# Working Through a Binder for a FeoA Family Protein, Substitution by Substitution

The target is a FeoA family protein from Thermodesulfobacteriota, possibly one domain of a longer chain. The binder is a 76-residue miniprotein. No laboratory measurements lie behind what follows: the structures are modelled, and every effect on binding is a computed prediction.

Target sequence: MKRMSLADLQRGKKYLITGYRETVSGYGDKLFKMGFVEGTPVQLAPVALKDPVVVEVRGSRIALRKNEAQLVYVKEVSDA

Starting binder sequence: DDVLEARQESSGDTFTVYYRFRSSSGIRSRTLTLRGPNVRLLRAEQDDDDIVAFTFLRESDGEIFRIIQLDLPDNQ

Folding the sequences together gives this model.
């Protein structure tokens, strides 16, 4: 089963960051600085179109190109 | 602090920011296109290479909001 990523978010749903794939030196550090830490809530921003993907995380709106968004893993928030 | 250049064009219910910024691979130009009629760019600034923070005003309700764009180098 393919892991869900920021490129797979649906409007109106909430997700949690679960990790990311390291493919470029320093990418993980930049993601960390912007708040993409495991367990952090994230959702699709209202201004988003198809590319870039724009997400709301820790009170900020972060835009990632779709290919970059595919590297940040999430899971959908489910019932307690 | 400020990016080298930034300007906005709006079309229908979308807008595009054209910007020139500091990248880890040199000075680069990019565009950002988003949904939002009646949105005006107020500032575009950087605290880090490859990261540009845009501040916008939504004129319909006066809300000010930010979008932070991560722009990885092209050779990926």
């Amino acid at each position: 089963m393919k892991r869900m990523s920021l490129a797979d978010l649906q409007r109106g749903k909430k997700y949690l960051i679960t990790g990311y794939r390291e493919t470029v030196s320093g990418y993980g550090d930049k993601l960390f600085k912007m708040g993409f830490v495991e367990g952090t809530p994230v959702q699709l921003a209202p201004v988003a179109l198809k590319d870039p993907v724009v997400v709301e995380v820790r009170g900020s709106r972060i835009a990632l190109r779709k290919n970059e968004a595919q590297l940040v893993y999430v899971k959908e928030v489910s019932d307690a | 602090d400020d990016v080298l250049e930034a300007r906005q064009e709006s079309s229908g219910d979308t807008f595009t920011v054209y910007y020139r910024f500091r990248s880890s691979s040199g000075i680069r130009s990019r565009t950002l296109t988003l949904r939002g009629p009646n949105v005006r760019l107020l500032r575009a600034e950087q605290d880090d290479d490859d990261i540009v923070a845009f501040t916008f005003l939504r004129e319909s309700d006066g809300e000010i909001f930010r979008i932070i764009q991560l722009d990885l180098p092209d050779n990926q």

In its modelled pose, the starting design lays two strands and some loops on the target. On binder strand 3, Leu32 and Leu34 rest on the target's Pro52 and Val47, while Arg35 pairs backbone to backbone with Val47. Asp48, on strand 4, forms salt bridges with target Lys30 and Lys33. On strand 6, Ile68 and Leu70 reach nonpolar side chains and pair with the target strand at Arg61 and Ala63. Leu72, in the tail loop, sits by target Tyr27 and Glu68.

Each step below tests a change on the best design so far. Try to answer before reading the prediction.

## The tail loop and strand 6

Binder Leu72 packs against target Tyr27 and Glu68, and its backbone hydrogen-bonds to Glu68. Is this binder a worse binder after L72S than the starting design is?

Prediction: No, it is expected to bind better, and L72S is carried forward. Ser72 still packs on Tyr27 and Glu68 but loses the backbone hydrogen bond. Nearby, Leu70 gains a backbone hydrogen bond to Tyr27 and packing on Ile62. Perhaps a small polar side chain suits this loop, beside a charged glutamate, better than a greasy one.

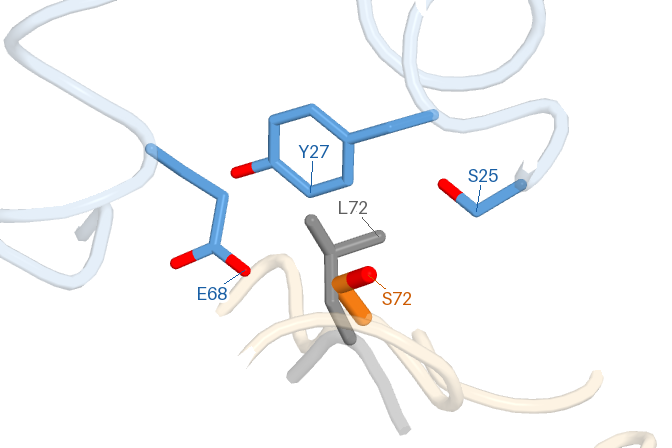
L72S, with the old side chain in gray, the new one in orange and target residues Ser25, Tyr27 and Glu68 in blue. These views use one predicted model apiece and draw its polar contacts as dashes; the text follows the consensus of the predictions, so the two can differ.

Binder Ile68 packs on target Ile62, and its backbone pairs with Arg61 and Ala63. How does the I68K variant stack up against the best design so far?

Prediction: Behind it in computed binding, so Ile68 stays. Lys68 keeps the same listed contacts, but Leu70 no longer packs on Met34, and binder Tyr19 loses a hydrogen bond to Arg65. A likely reason is that a charged side chain fits poorly beside nonpolar Ile62.

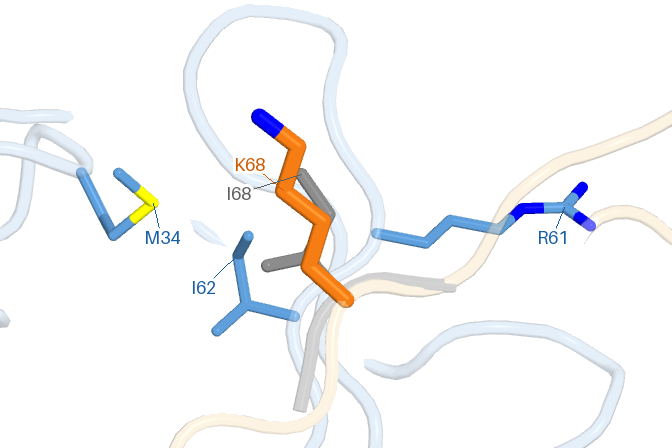
I68K, with target residues Met34, Arg61 and Ile62.

## Strands 3 and 4, then the tail

Binder Leu34 makes only slight contact with target Val47, Leu49, Pro52 and Val54. Asp48 holds a salt bridge with Lys33. Does L34F + D48E confer improved recognition of the target?

Prediction: Yes, modelled recognition improves, and both substitutions are carried forward. Phe34 now packs on Pro52 and Val54, while Glu48 keeps the salt bridge with Lys33. The larger aromatic side chain plausibly covers this nonpolar patch better, though the pair was tested together and the credit cannot be divided.

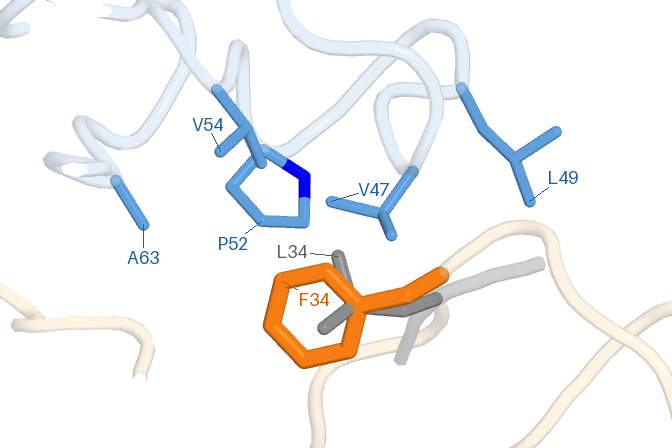
L34F, with target residues Val47, Leu49, Pro52, Val54 and Ala63.

Binder Ser72 packs on target Tyr27 and Glu68, with a backbone hydrogen bond to Glu68 now present. Gln76 has a backbone hydrogen bond to Arg65. Is S72L + Q76E deleterious to binding of the target?

Prediction: Yes, deleterious by computation; neither substitution is kept. Leu72 has the same contacts as Ser72, so they do not explain the result. Glu76 has no lasting contact, and Leu70 loses its packing on Tyr27 and Met34. The weaker hold of Leu70 may contribute, but the two substitutions are not separated.

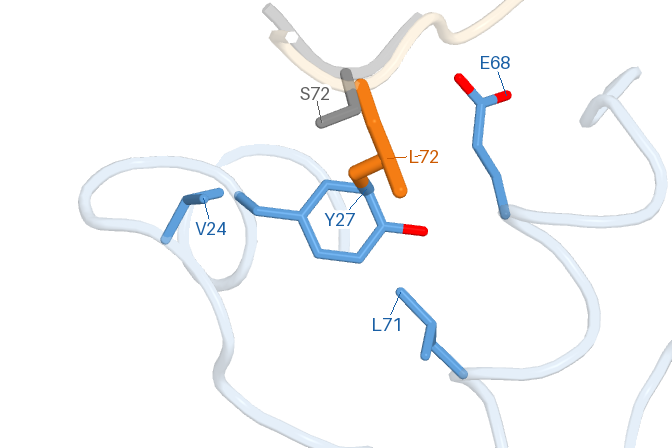
S72L, with target residues Val24, Tyr27, Glu68 and Leu71.

## The arginines of strand 3

Binder Arg28 lies near target Arg65, positive beside positive. Is this binder a worse binder after R28Y than the best design so far is?

Prediction: Yes, it is expected to bind worse, and Arg28 stays. Tyr28 finds no stable contact with the target. Elsewhere, Asp71 loses its salt bridge with Arg65, and Glu48 loses Lys33 while Asp47 and Asp49 pick it up. The lost pairing with Arg65 may matter; in any case, removing a like charge does not bring a gain here.

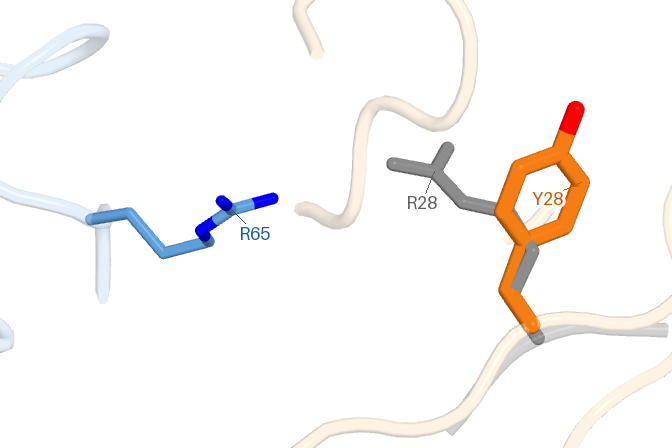
R28Y, with target residue Arg65.

Binder Arg30 also sits near target Arg65 and packs against it, despite the shared charge. Arg66 has only a slight contact with Arg61. How does the R30F + R66Q variant stack up against the best design so far?

Prediction: Behind it in computed binding; both arginines stay. Phe30 makes only a glancing contact with Arg65, and Gln66 is as marginal as Arg66 was. Asp71 again loses its salt bridge with Arg65, and Leu70 loses its backbone hydrogen bond to Tyr27. Reduced contact with Arg65 is a plausible cause, without showing which substitution is responsible.

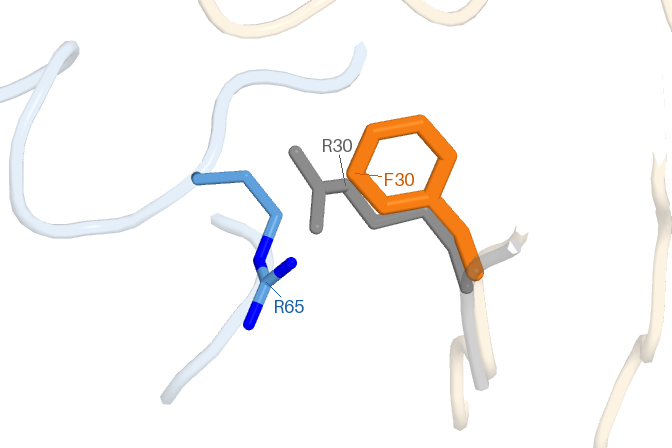
R30F, with target residue Arg65.

Binder Arg35 packs on target Val47 and Leu49, pairs with Val47 through its backbone, and lies near Arg11. Asp71 forms a salt bridge with Arg65, though it is also close to like-charged Glu68. Does R35M + D71W confer improved recognition of the target?

Prediction: No, modelled recognition worsens, and neither is kept. Met35 preserves the packing and the backbone pairing. Trp71 packs on Arg65 but cannot form a salt bridge with it. That lost charge pairing is a reasonable suspect, although the substitutions came together.

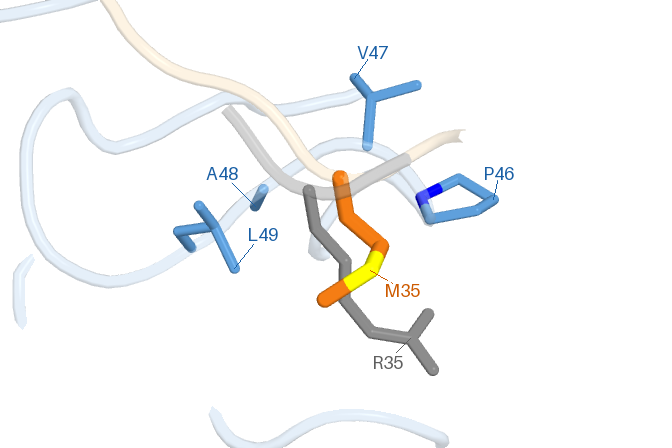
R35M, with target residues Pro46, Val47, Ala48 and Leu49.

## The nonpolar patch and strand 6

Binder Phe34 packs on target Pro52 and Val54. Gln76 hydrogen-bonds to Arg65 through its backbone. Is F34K + Q76A deleterious to binding of the target?

Prediction: Yes, strongly deleterious by computation; Phe34 and Gln76 stay. Lys34 packs on Leu49 instead of Pro52 and Val54, Ala76 has no firm contact, and Arg35 loses its backbone pairing with Val47. Putting a charge where an aromatic ring met nonpolar residues probably hurts, but Q76A may share the blame.

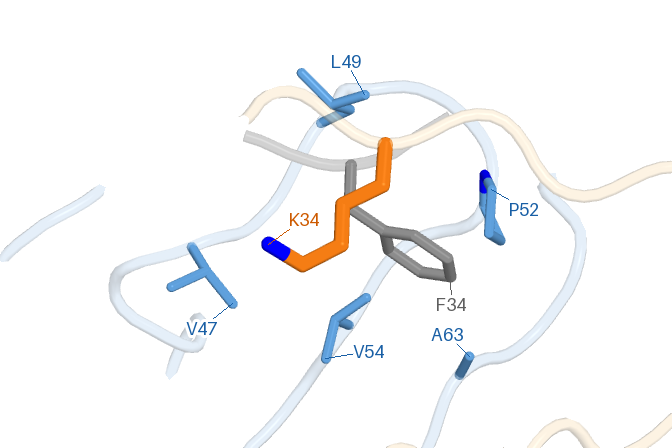
F34K, with target residues Val47, Leu49, Pro52, Val54 and Ala63.

Binder Ile67 packs on target Val47. Ser72 packs on Tyr27 and Glu68 and has a backbone hydrogen bond to Glu68. Is this binder a worse binder after I67W + S72R than the best design so far is?

Prediction: Yes, it is expected to bind far worse, and both are dropped. The model does not settle on a trustworthy pose, so no new contacts can be read. Both replacements are much larger than the originals, which may make them hard to accommodate, but this remains a guess.

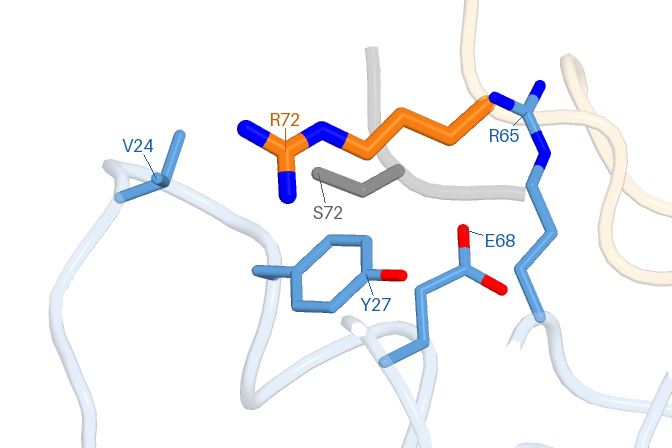
S72R, with target residues Val24, Tyr27, Arg65 and Glu68.

Binder Ile68 packs on target Ile62 and pairs through its backbone with Arg61 and Ala63. How does the I68A variant stack up against the best design so far?

Prediction: Behind it in computed binding; Ile68 stays. Ala68 keeps the backbone pairing but loses the packing on Ile62. With only this residue changed, the likely reason is simple: alanine is too small to fill isoleucine's place.

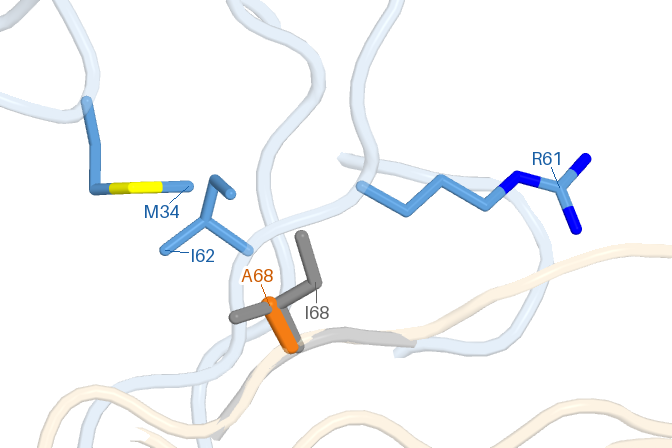
I68A, with target residues Met34, Arg61 and Ile62.

## Leu70 and its neighbours

Binder Leu70 packs on target Tyr27, Lys30, Leu31, Met34 and Ile62, with backbone hydrogen bonds to Tyr27 and Ala63. Arg35 packs on Val47 and Leu49 and pairs with Val47. Does R35Q + L70R confer improved recognition of the target?

Prediction: No, modelled recognition worsens greatly, and neither is kept. No dependable pose emerges, so the new contacts are unknown. Placing a charged arginine among mostly nonpolar neighbours is a probable problem, but R35Q changed at the same time.

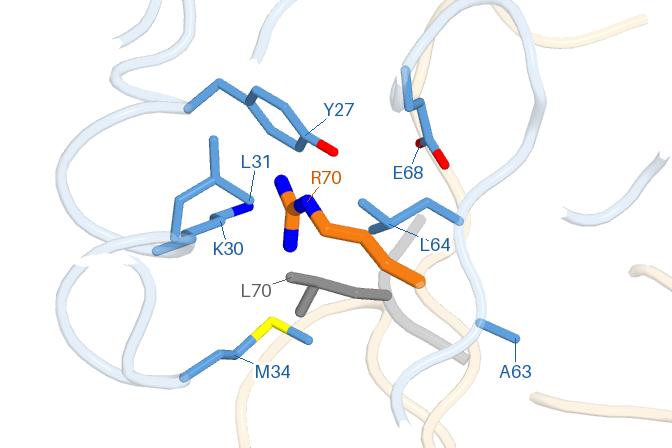
L70R, with target residues Tyr27, Lys30, Leu31, Met34, Ala63, Leu64 and Glu68.

Leu70 has the contacts just described, and Ser72 still sits by target Tyr27 and Glu68, with its backbone bonded to Glu68. Is L70D + S72Y deleterious to binding of the target?

Prediction: Yes, severely so by computation; both are dropped. Asp70 hydrogen-bonds to Tyr27 and keeps the pairing with Ala63, but of the old packing only Met34 remains, and it lies near like-charged Glu68. Tyr72 packs on Tyr27 and Lys30. The loss of nonpolar packing at 70 probably weighs heavily, though S72Y cannot be excluded.

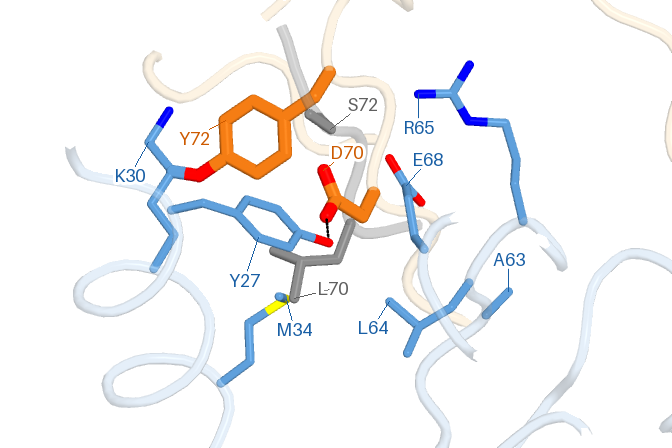
L70D + S72Y, with target residues Tyr27, Lys30, Met34, Ala63, Leu64, Arg65 and Glu68.

Binder Ile68 packs on target Ile62 and pairs with Arg61 and Ala63. Asp71 forms a salt bridge with Arg65 and lies near Glu68. Is this binder a worse binder after I68D + D71Y than the best design so far is?

Prediction: Yes, it is expected to bind worse; the originals stay. Asp68 touches Met34 and Ile62 and keeps the backbone pairing, while Tyr71 only grazes Glu68. A charged group against nonpolar side chains, together with the lost salt bridge, may account for the result.

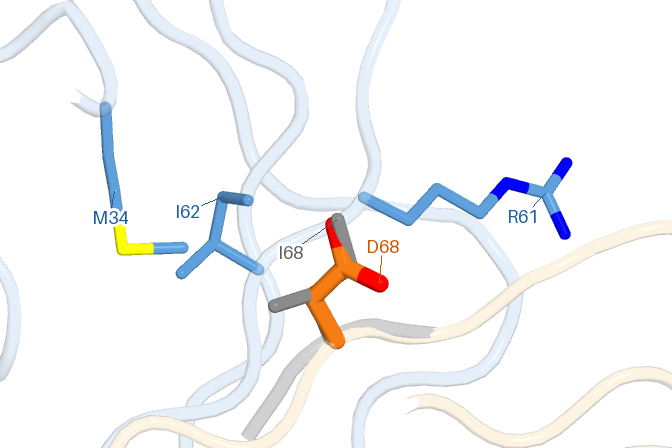
I68D, with target residues Met34, Arg61 and Ile62.

Binder Arg66 has a slight contact with target Arg61, and Gln69 packs on Ala63. How does the R66Y + Q69E variant stack up against the best design so far?

Prediction: Far behind it in computed binding, so neither is kept. Again the model gives no reliable pose. The contacts therefore cannot explain the drop or assign it to either substitution.

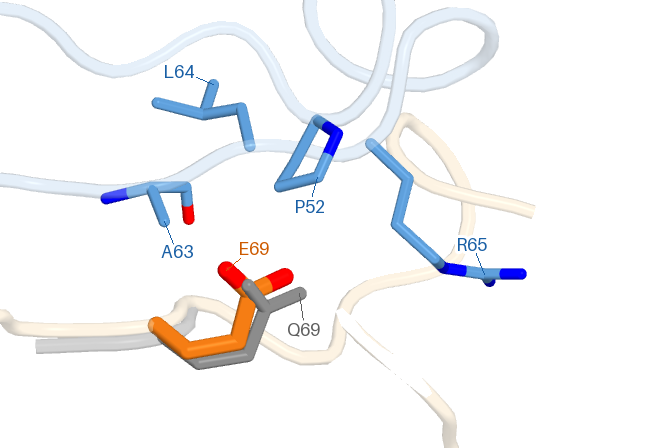
Q69E, laid onto the earlier design's pose, with target residues Pro52, Ala63, Leu64 and Arg65.

## The edge facing Lys30

Binder Asp50 only grazes target Lys30, while Ile51 packs on it. Does D50F + I51T confer improved recognition of the target?

Prediction: Yes, modelled recognition improves, and both are carried forward. Thr51 hydrogen-bonds to Lys30, as do the backbones of Phe50 and Asp49. Ser72 also gains a hydrogen bond to Ser25. Threonine's hydroxyl can hydrogen-bond where isoleucine's side chain cannot, a likely part of the gain; the share due to D50F is unknown.

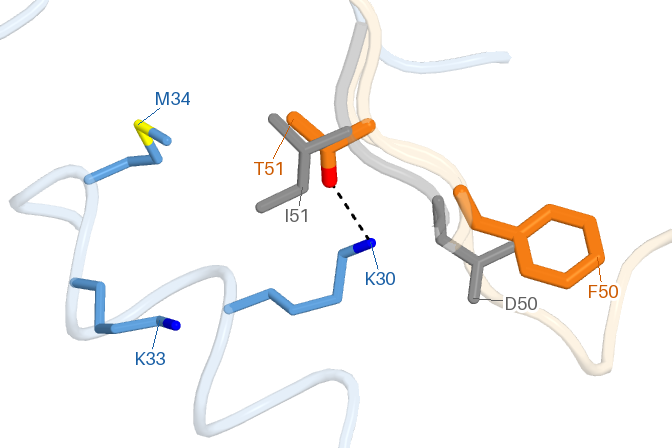
I51T + D50F, with target residues Lys30, Lys33 and Met34.

## Strand 6, off and on the interface

Binder Ile64 has no lasting contact with the target. Is I64V deleterious to binding of the target?

Prediction: No, it is computed to be neutral, and Ile64 stays. Val64 has no lasting contact either. One nonpolar side chain replaces a similar one away from the interface, so little change is unsurprising.

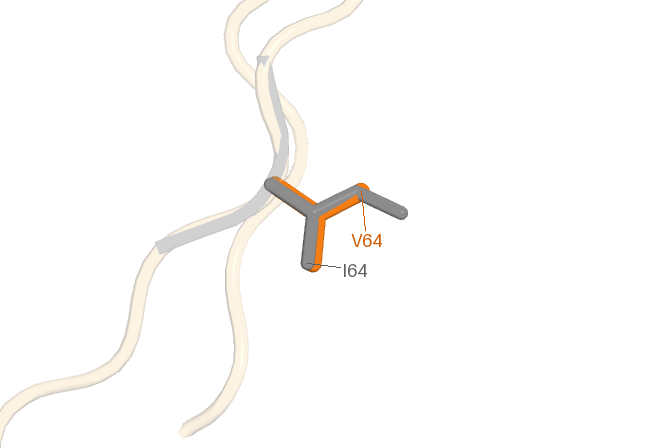
I64V, with no target residue close enough to be drawn.

Binder Leu70 still packs on target Tyr27, Lys30, Leu31, Met34 and Ile62. Asn75 packs on Arg65 and Glu68, with a backbone hydrogen bond to Arg65. Is this binder a worse binder after L70Y + N75D than the best design so far is?

Prediction: Yes, it is expected to bind far worse, and neither is kept. Tyr70 keeps its backbone bonds but no longer packs on Tyr27 or Leu31. Asp75 barely meets Arg65, and Asp74 loses its contacts with Ser25. Tyrosine's bulk and polarity may suit the pocket poorly, but the disturbed tail could matter as much.

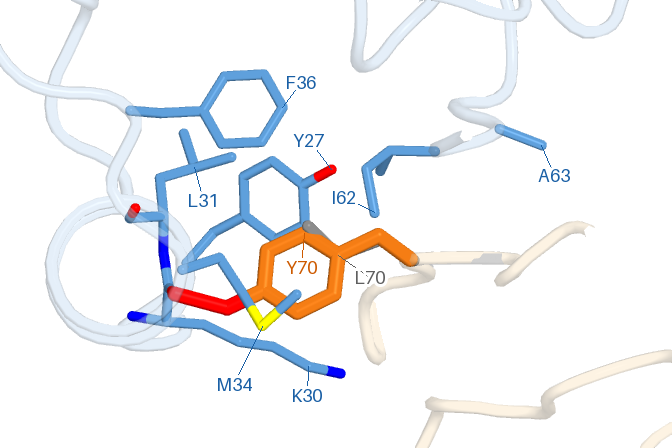
L70Y, with target residues Tyr27, Lys30, Leu31, Met34, Phe36, Ile62 and Ala63.

## What this target wants from a binder

The overall best design carries L34F + D48E + D50F + I51T + L72S and is predicted to bind far better than the starting design.

Final binder sequence: DDVLEARQESSGDTFTVYYRFRSSSGIRSRTLTFRGPNVRLLRAEQDEDFTVAFTFLRESDGEIFRIIQLDSPDNQ

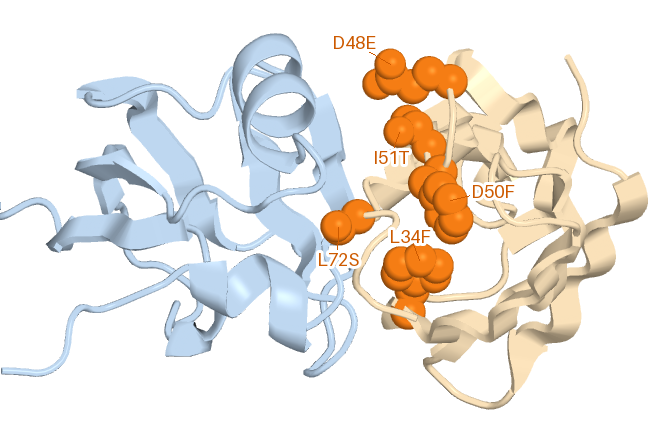
The whole final complex, target pale blue and binder pale orange, with side chains that differ from the start as orange spheres.

The predictions favor a nonpolar core on strand 6. Ile68 should stay nonpolar and large enough to reach Ile62: lysine and alanine each fall behind on their own. Leu70 appears to need its leucine among Tyr27, Leu31, Met34 and Ile62; arginine, aspartate and tyrosine all do far worse, though always with a second substitution. On strand 3, an aromatic residue at 34 looks suited to Pro52 and Val54, and a lysine there looks risky, again with partners involved.

Around this core, charge and polarity matter. An acid at 48 can pair with Lys33, and Asp71 with Arg65; both variants that replace Asp71 do worse, each alongside another change. Threonine at 51 offers Lys30 a hydrogen bond. At 72, serine is favored over leucine, and the larger replacements tried there come with heavy losses, never in isolation. Arg28 is best left alone, and probably Arg30 too, even though both lie near target Arg65.

What to avoid, then, is charge within the nonpolar core, shrinking Ile68, and giving up the acids that face the target's lysines and arginines.